A binder for this site on Fe2+ transport system protein A, from Methanosarcinaceae, faces a mixed chemical problem. A nonpolar stretch of proline, isoleucine and methionine lies beside an aspartate and a lysine, so one surface has to cover greasy side chains while accommodating backbone polar groups and charges of both signs. The binder here is a nanobody. All structures and binding outcomes below are computational estimates, and none has been measured.

Target sequence: MTPPIPLAMVSEGTETKVAGINASRSLADRLKAMGFIEDCPIKVTRDHMGSLIVEISGCKYALGKGMASKILVRPIN

Starting nanobody: QVQLQESGGGLVQPGGSLRLSCAASGTILSLYNMGWYRQAPGKERELVASIRSDGTTFYAESVEGRFTISRDNVKNTLYLQMNSLKPEDTAMYYCRDYKHDSWGQGTQVTVSS

The two are predicted to dock like this:
Amino acid sequence: MTPPIPLAMVSEGTETKVAGINASRSLADRLKAMGFIEDCPIKVTRDHMGSLIVEISGCKYALGKGMASKILVRPIN
Amino acid sequence: QVQLQESGGGLVQPGGSLRLSCAASGTILSLYNMGWYRQAPGKERELVASIRSDGTTFYAESVEGRFTISRDNVKNTLYLQMNSLKPEDTAMYYCRDYKHDSWGQGTQVTVSS
């Protein structure tokens, strides 16, 4: 199975699902509480300058690219 | 079609340096996000470094401070400069184009103990 993709590397409009979080336990727990849970659909709606705008579970978040690099995803068919 | 070919691997002593190259055809590397991965025998392929089209770079903790990802837009080539090499860096190294989900065939890096 191919490695999942860092969310920071995903193009705008691509529909993906969370495959995992590559971060410290503290940060991983915080991201899970925000809804970044394995198999949840996630979409990059805007890639702008210093941050990514992502939509997960009907909520939009502005993520720094560093944080987005720690969220791993897989494309949805 | 996107075609990727890695080169620059070899045998090196601990503490040595190598620069890997990933030559691309069928795409313009500067337009896309790219990454370097490695796979040691019996292990899963793991992310080493990645670079966004805007130039932002990210590194695995195990290589941060020792490896540098970069690209040369004139030559349409992605690089991985590897310094202070350790035996645990021994692996087959692959480049990846995230947009097209394309991989090269890999180049072997062996760091002798």
């Amino acid at each position: 199975m191919t490695p999942p993709i860092p969310l920071a590397m995903v193009s705008e409009g691509t529909e993906t699902k969370v495959a995992g979080i590559n971060a410290s336990r503290s940060l991983a727990d915080r991201l899970k509480a925000m809804g970044f849970i394995e198999d949840c659909p996630i979409k990059v709606t805007r890639d702008h300058m210093g941050s990514l705008i992502v939509e997960i579970s009907g909520c939009k978040y502005a993520l720094g690219k560093g944080m987005a690099s720690k969220i791993l995803v897989r494309p949805i068919n | 079609q996107v075609q990727l070919q890695e080169s620059g691997g070899g045998l090196v002593q601990p503490g040595g340096s190598l620069r890997l190259s990933c030559a691309a055809s069928g795409t313009i590397l500067s337009l896309y996000n790219m990454g370097w991965y490695r796979q040691a025998p019996g292990k899963e392929r793991e992310l080493v470094a990645s670079i966004r089209s805007d130039g932002t770079t990210f590194y695995a903790e195990s290589v941060e401070g020792r490896f540098t990802i970069s690209r040369d837009n004139v030559k349409n080539t992605l690089y991985l400069q590897m310094n202070s090499l350790k035996p645990e860096d021994t692996a087959m190294y692959y480049c990846r184009d995230y947009k097209h989900d394309s991989w090269g065939q890999g180049t072997q890096v062996t760091v002798s103990s």

Numbering runs sequentially along each chain and follows no antibody scheme. In the starting model, binder N33, S50, R52, F58 and Y98 surround target M9, while framework residues Y37, R45 and W103 meet target P3. This design is the first running best, and each edit is made on whichever design is the running best at the time.

Problem 1. Would the Y98K design outcompete the running best for the target?

Solution. No, it is predicted to lose by a wide margin. Y98, in CDR3, rests against target I5, P6 and M9, and with lysine there the nanobody has no reliable modelled pose. A flexible, charged chain is probably a poor substitute for an aromatic ring on this nonpolar patch.

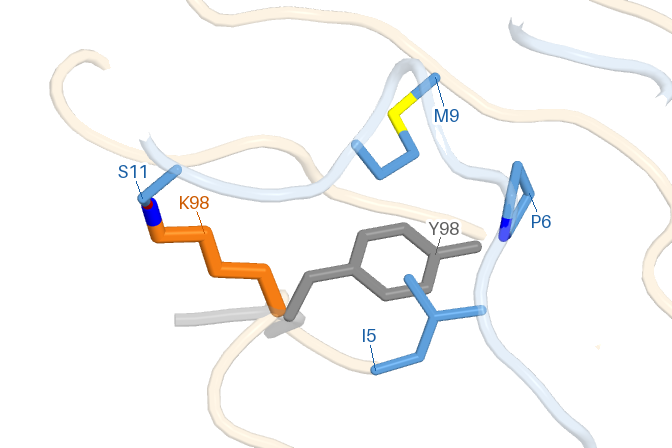
Y98K is laid onto the earlier design's pose, with the old side chain gray, the new one orange and target I5, P6, M9 and S11 blue. The close-ups each come from a single predicted structure, whose polar contacts are dashed; only those that persist from model to model count as bonds in the text.

Problem 2. What would you expect if R52H were applied to the binder?

Solution. Expect roughly unchanged binding. In CDR2, R52 forms a salt bridge with target D47, hydrogen-bonds to the A8 backbone and touches M9 and K65, which brings like charges together. Histidine hydrogen-bonds to D47 and K65 and still touches K65. These bonds and reduced repulsion may offset what is lost. The running best keeps arginine.

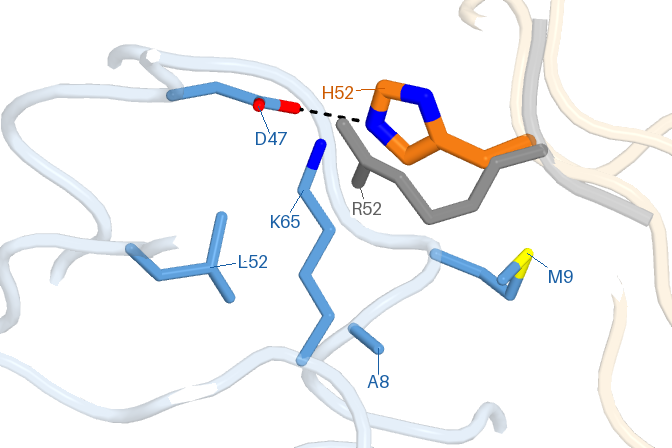
R52H is shown with target A8, M9, D47, L52 and K65.

Problem 3. Does the Y98N design show enhanced predicted affinity over the running best?

Solution. No, predicted affinity is greatly diminished, and no dependable pose emerges. Asparagine is short and polar, and probably cannot cover target I5, P6 and M9 as the tyrosine ring does.

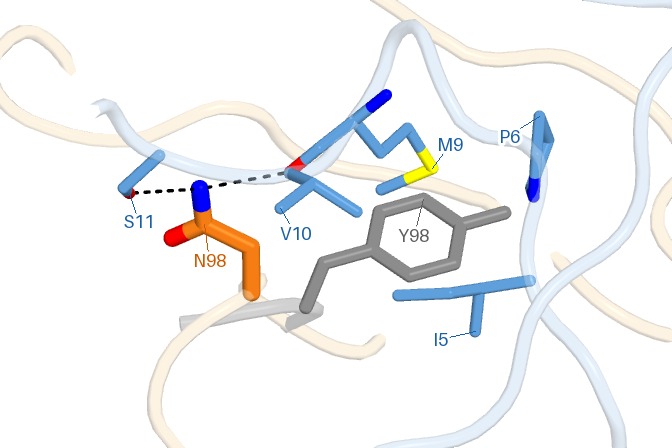
Y98N is shown with target I5, P6, M9, V10 and S11.

Problem 4. Sort Y32Q into one of three bins: stronger binder, weaker binder, or no change.

Solution. Stronger binder, by prediction. Neither tyrosine nor glutamine at this CDR1 position keeps a consistent contact with the target, so the contacts do not explain the gain. Y32Q is carried forward in the new running best.

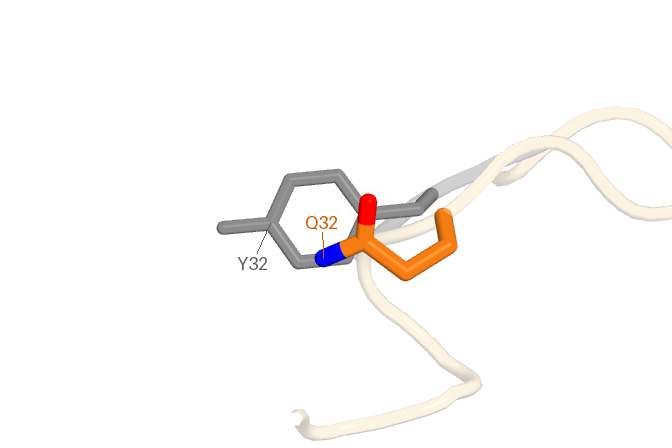
Y32Q is shown with no target residue near enough to draw.

Problem 5. Is N33A an upgrade?

Solution. No, it is a predicted downgrade. N33, in CDR1, touches target M9 and hydrogen-bonds to its backbone, whereas alanine keeps only the touch. Elsewhere, binder F58 trades target M9 and K65 for P6, binder Y98 loses P6, and binder Y37 gains a hydrogen bond to the target P4 backbone. The asparagine's bond may help seat the surrounding residues.

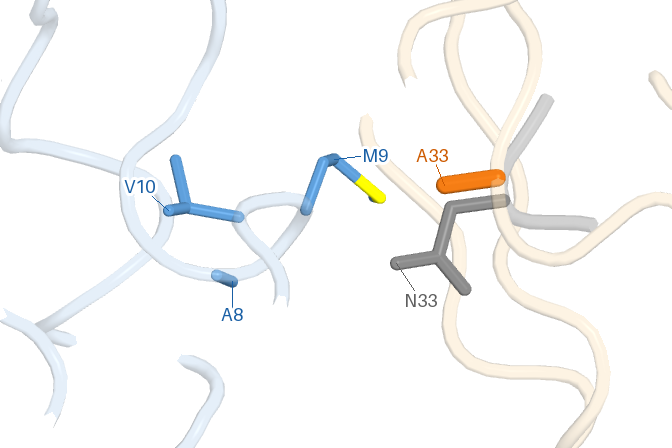
N33A is shown with target A8, M9 and V10.

Problem 6. With Y32Q now in place, is Y98N predicted to strengthen or weaken binding?

Solution. It is predicted to weaken it severely. Once again, replacing the ring that lies on target I5, P6 and M9 leaves the nanobody's placement uncertain. The CDR1 edit does not make up for the loss.

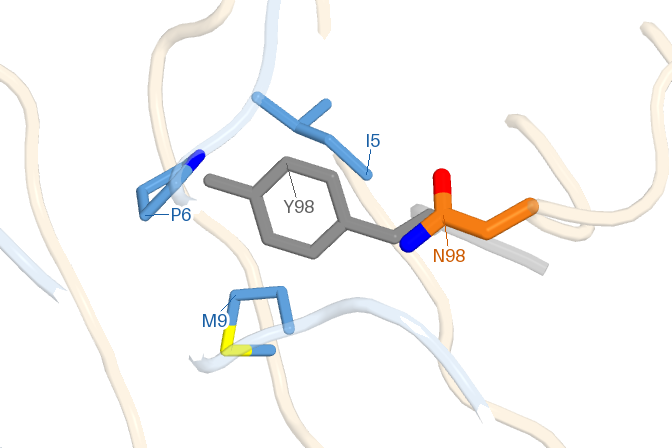
Y98N is shown with target I5, P6 and M9.

Problem 7. Would the D54F design outcompete the running best?

Solution. No, it is expected to fall far behind. D54, in CDR2, forms a salt bridge with target K65, and the phenylalanine design finds no convincing pose. Losing the lysine's charge partner, adding a bulky nonpolar ring, or both could be responsible.

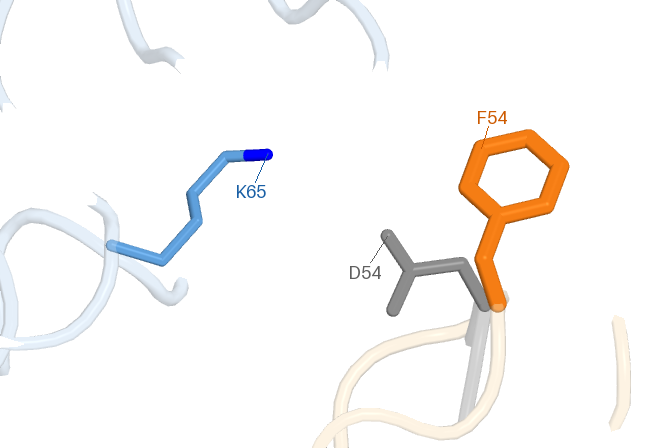
D54F is shown with target K65.

Problem 8. What would you expect from applying R52S to the binder?

Solution. Expect weaker binding. Serine still touches target M9 but gives up the D47 salt bridge, the A8 backbone bond and the K65 contact, although binder Y37 gains a bond to the target P4 backbone. Unlike histidine, serine seems too short to supply replacement polar contacts.

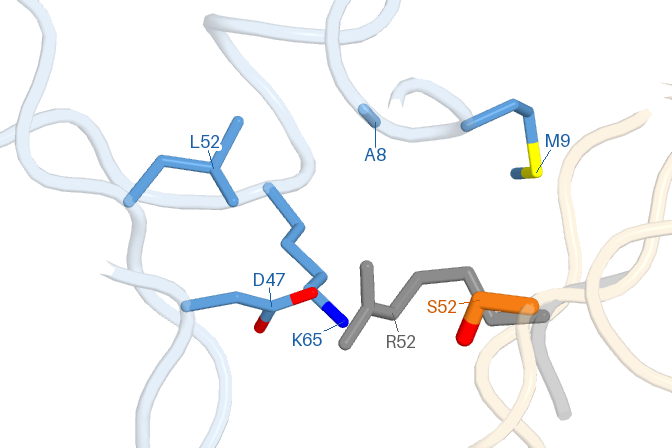
R52S is shown with target A8, M9, D47, L52 and K65.

Problem 9. Does R96T enhance predicted affinity over the running best?

Solution. No, computed affinity drops sharply. R96, in CDR3, hydrogen-bonds to the backbone of target P3, while threonine makes no lasting target contact. Arginine's length probably lets it reach a carbonyl that threonine cannot. Binder Y37 again picks up the target P4 backbone, without rescuing the design.

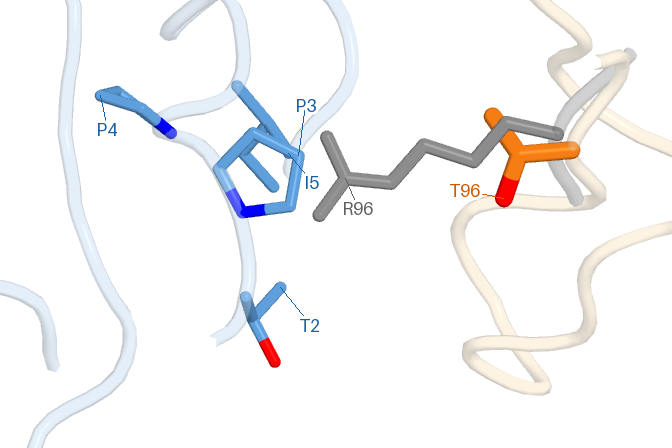
R96T is shown with target T2, P3, P4 and I5.

Problem 10. Which bin takes Y98L: stronger binder, weaker binder, or no change?

Solution. Weaker binder, and by a large predicted margin. Leucine is nonpolar, like the target I5, P6 and M9 that tyrosine covers, yet no trustworthy pose results. Hydrophobicity alone appears insufficient here.

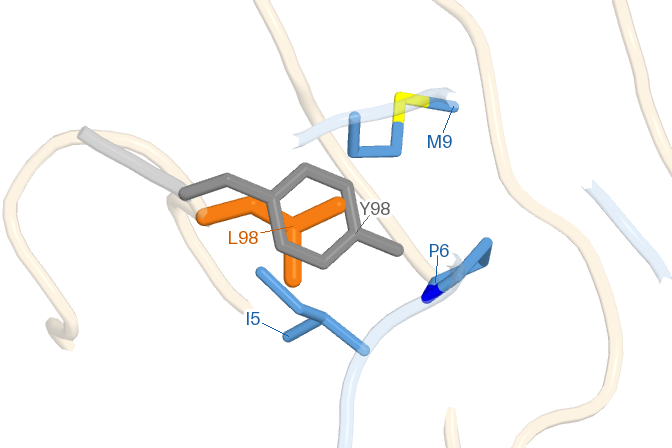
Y98L is shown with target I5, P6 and M9.

Problem 11. Is F58Y an upgrade?

Solution. No, it is modelled as a downgrade. In the running best, F58 of CDR2 lies against target M9, K65 and S69. Tyrosine keeps only S69 of these and hydrogen-bonds to target N22, while binder Y37 bonds to the target P4 backbone. Satisfying the hydroxyl may draw the ring away from more useful nonpolar contact with M9.

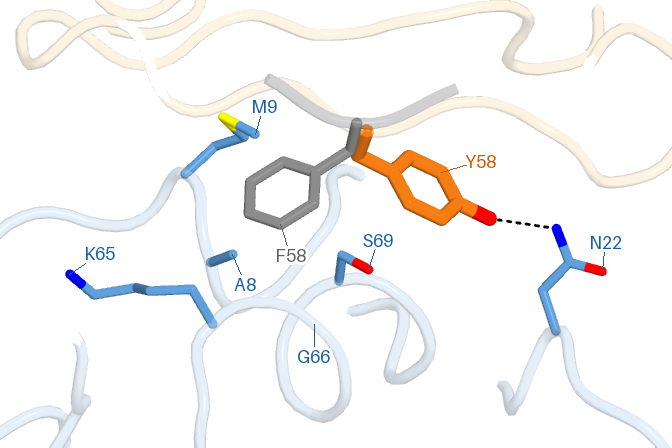
F58Y is shown with target M9, N22, K65 and S69.

Problem 12. Is F58Q predicted to strengthen or weaken binding?

Solution. It is predicted to weaken it greatly. With glutamine replacing the ring that meets target M9, K65 and S69, the complex cannot be modelled with confidence. Together with F58Y, this suggests that the position disfavors polar groups.

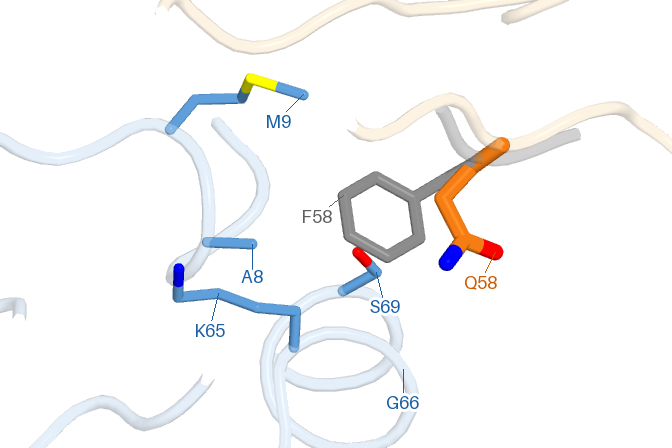
F58Q is shown with target A8, M9, K65, G66 and S69.

Problem 13. Would the R52L design beat the running best in competition for the target?

Solution. No, it is predicted to lose heavily, with no settled pose. Leucine cannot reproduce arginine's bonds to target D47 and the A8 backbone. It may fare worse than serine because it puts nonpolar bulk beside the charges of target D47 and K65.

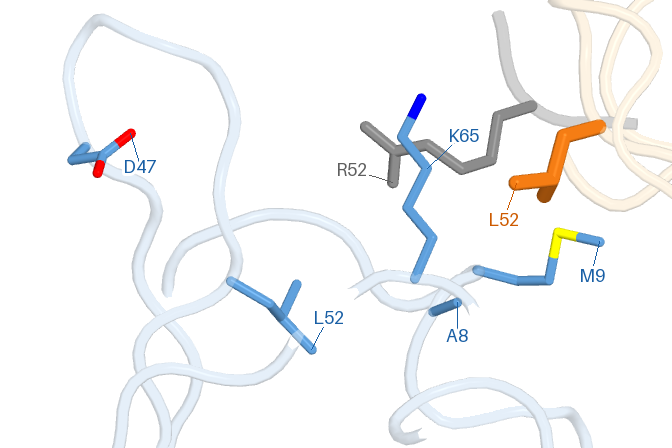
R52L is shown with target A8, M9, D47, L52 and K65.

Problem 14. What would you expect if the binder carried Y98M?

Solution. Expect much weaker binding. Methionine reaches the same target I5, P6 and M9 as tyrosine, while binder S50 loses M9 and binder Y37 gains the target P4 backbone bond. These modest shifts hardly explain so large a drop. With lysine, asparagine and leucine also faring badly, the likely requirement is tyrosine's broad, rigid shape.

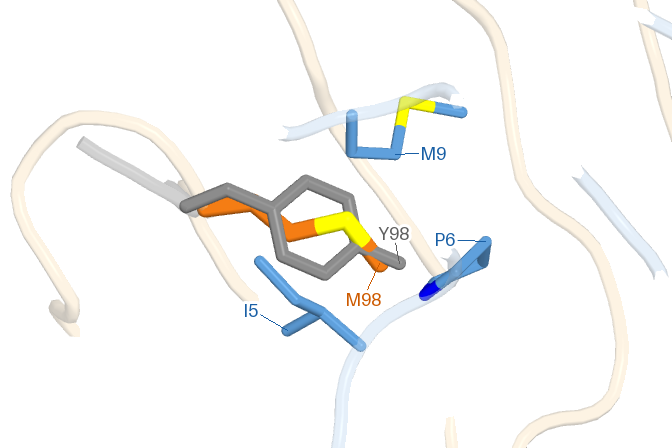
Y98M is shown with target I5, P6 and M9.

Problem 15. Does the T56W design show enhanced predicted affinity over the running best?

Solution. Yes, predicted affinity is enhanced. T56, in CDR2, only grazes target K65, whereas tryptophan spreads across M9, K65, G66 and S69. Binder F58 gives up M9 and K65 in the process. The large indole probably covers this helical surface more fully than before. T56W joins Y32Q in the running best.

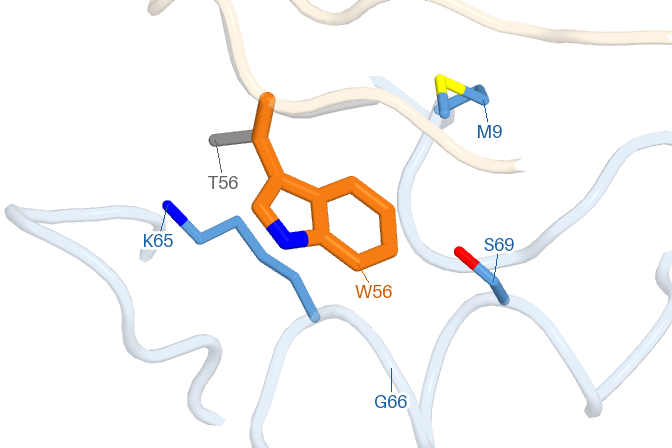
T56W is shown with target M9, K65, G66 and S69.

Problem 16. Sort F58M: stronger binder, weaker binder, or no change?

Solution. Stronger binder, as computed. With binder W56 nearby, F58 touches only target S69. Methionine keeps that contact and adds target P6 and M9. A flexible nonpolar chain plausibly fits the space beside the tryptophan better than a rigid ring. F58M is carried forward.

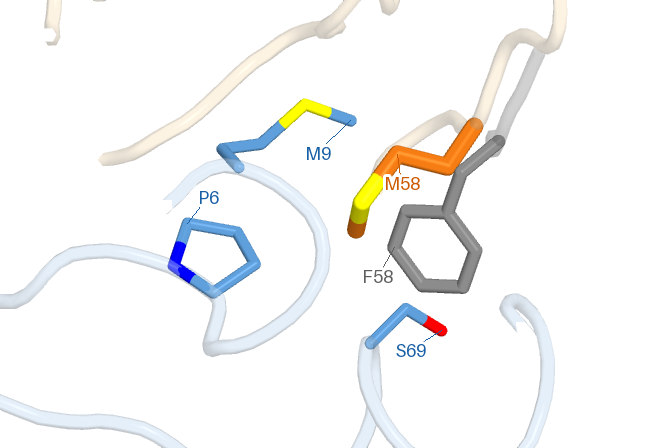
F58M is shown with target P6, M9 and S69.

The best design overall is Y32Q/T56W/F58M, which has a confidently modelled interface and is predicted to bind far better than the starting nanobody.

Final sequence: QVQLQESGGGLVQPGGSLRLSCAASGTILSLQNMGWYRQAPGKERELVASIRSDGWTMYAESVEGRFTISRDNVKNTLYLQMNSLKPEDTAMYYCRDYKHDSWGQGTQVTVSS

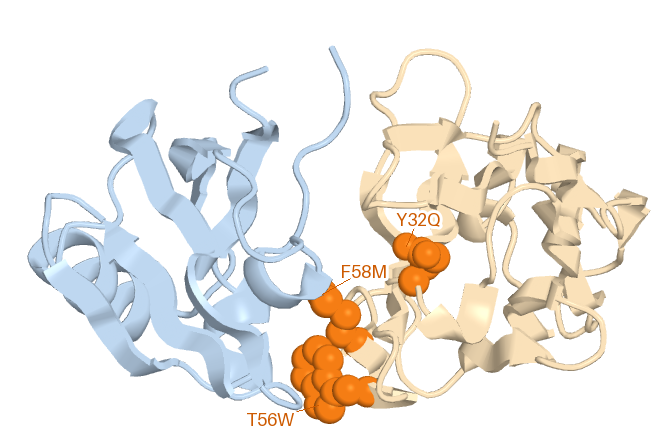
The final complex is shown with the target pale blue, the binder pale orange and the side chains changed by Y32Q/T56W/F58M as orange spheres.

For this target, the predictions favor well-fitted nonpolar cover around I5, P6 and M9 and along the K65 to S69 helix. On the binder, that means tyrosine at 98, a large aromatic at 56 and a nonpolar chain at 58, where methionine is favored but has been tried only alongside W56. Framework Y37, R45 and W103 meet target P3, and binder L47 meets target P6, though no edit tests them. Glutamine is favored over tyrosine at binder position 32, for reasons the contacts do not reveal.

The predictions also favor polar partners around that patch: binder N33 and R96 for the target backbone, binder D54 for target K65, and arginine or histidine at binder position 52 for target D47. They disfavor shortening the side chains at 33, 52 or 96 until their hydrogen bonds are lost, placing nonpolar bulk at 52 or 54, adding polar groups at 58, and replacing the ring at 98 with a nonaromatic chain, even one that touches the same target residues.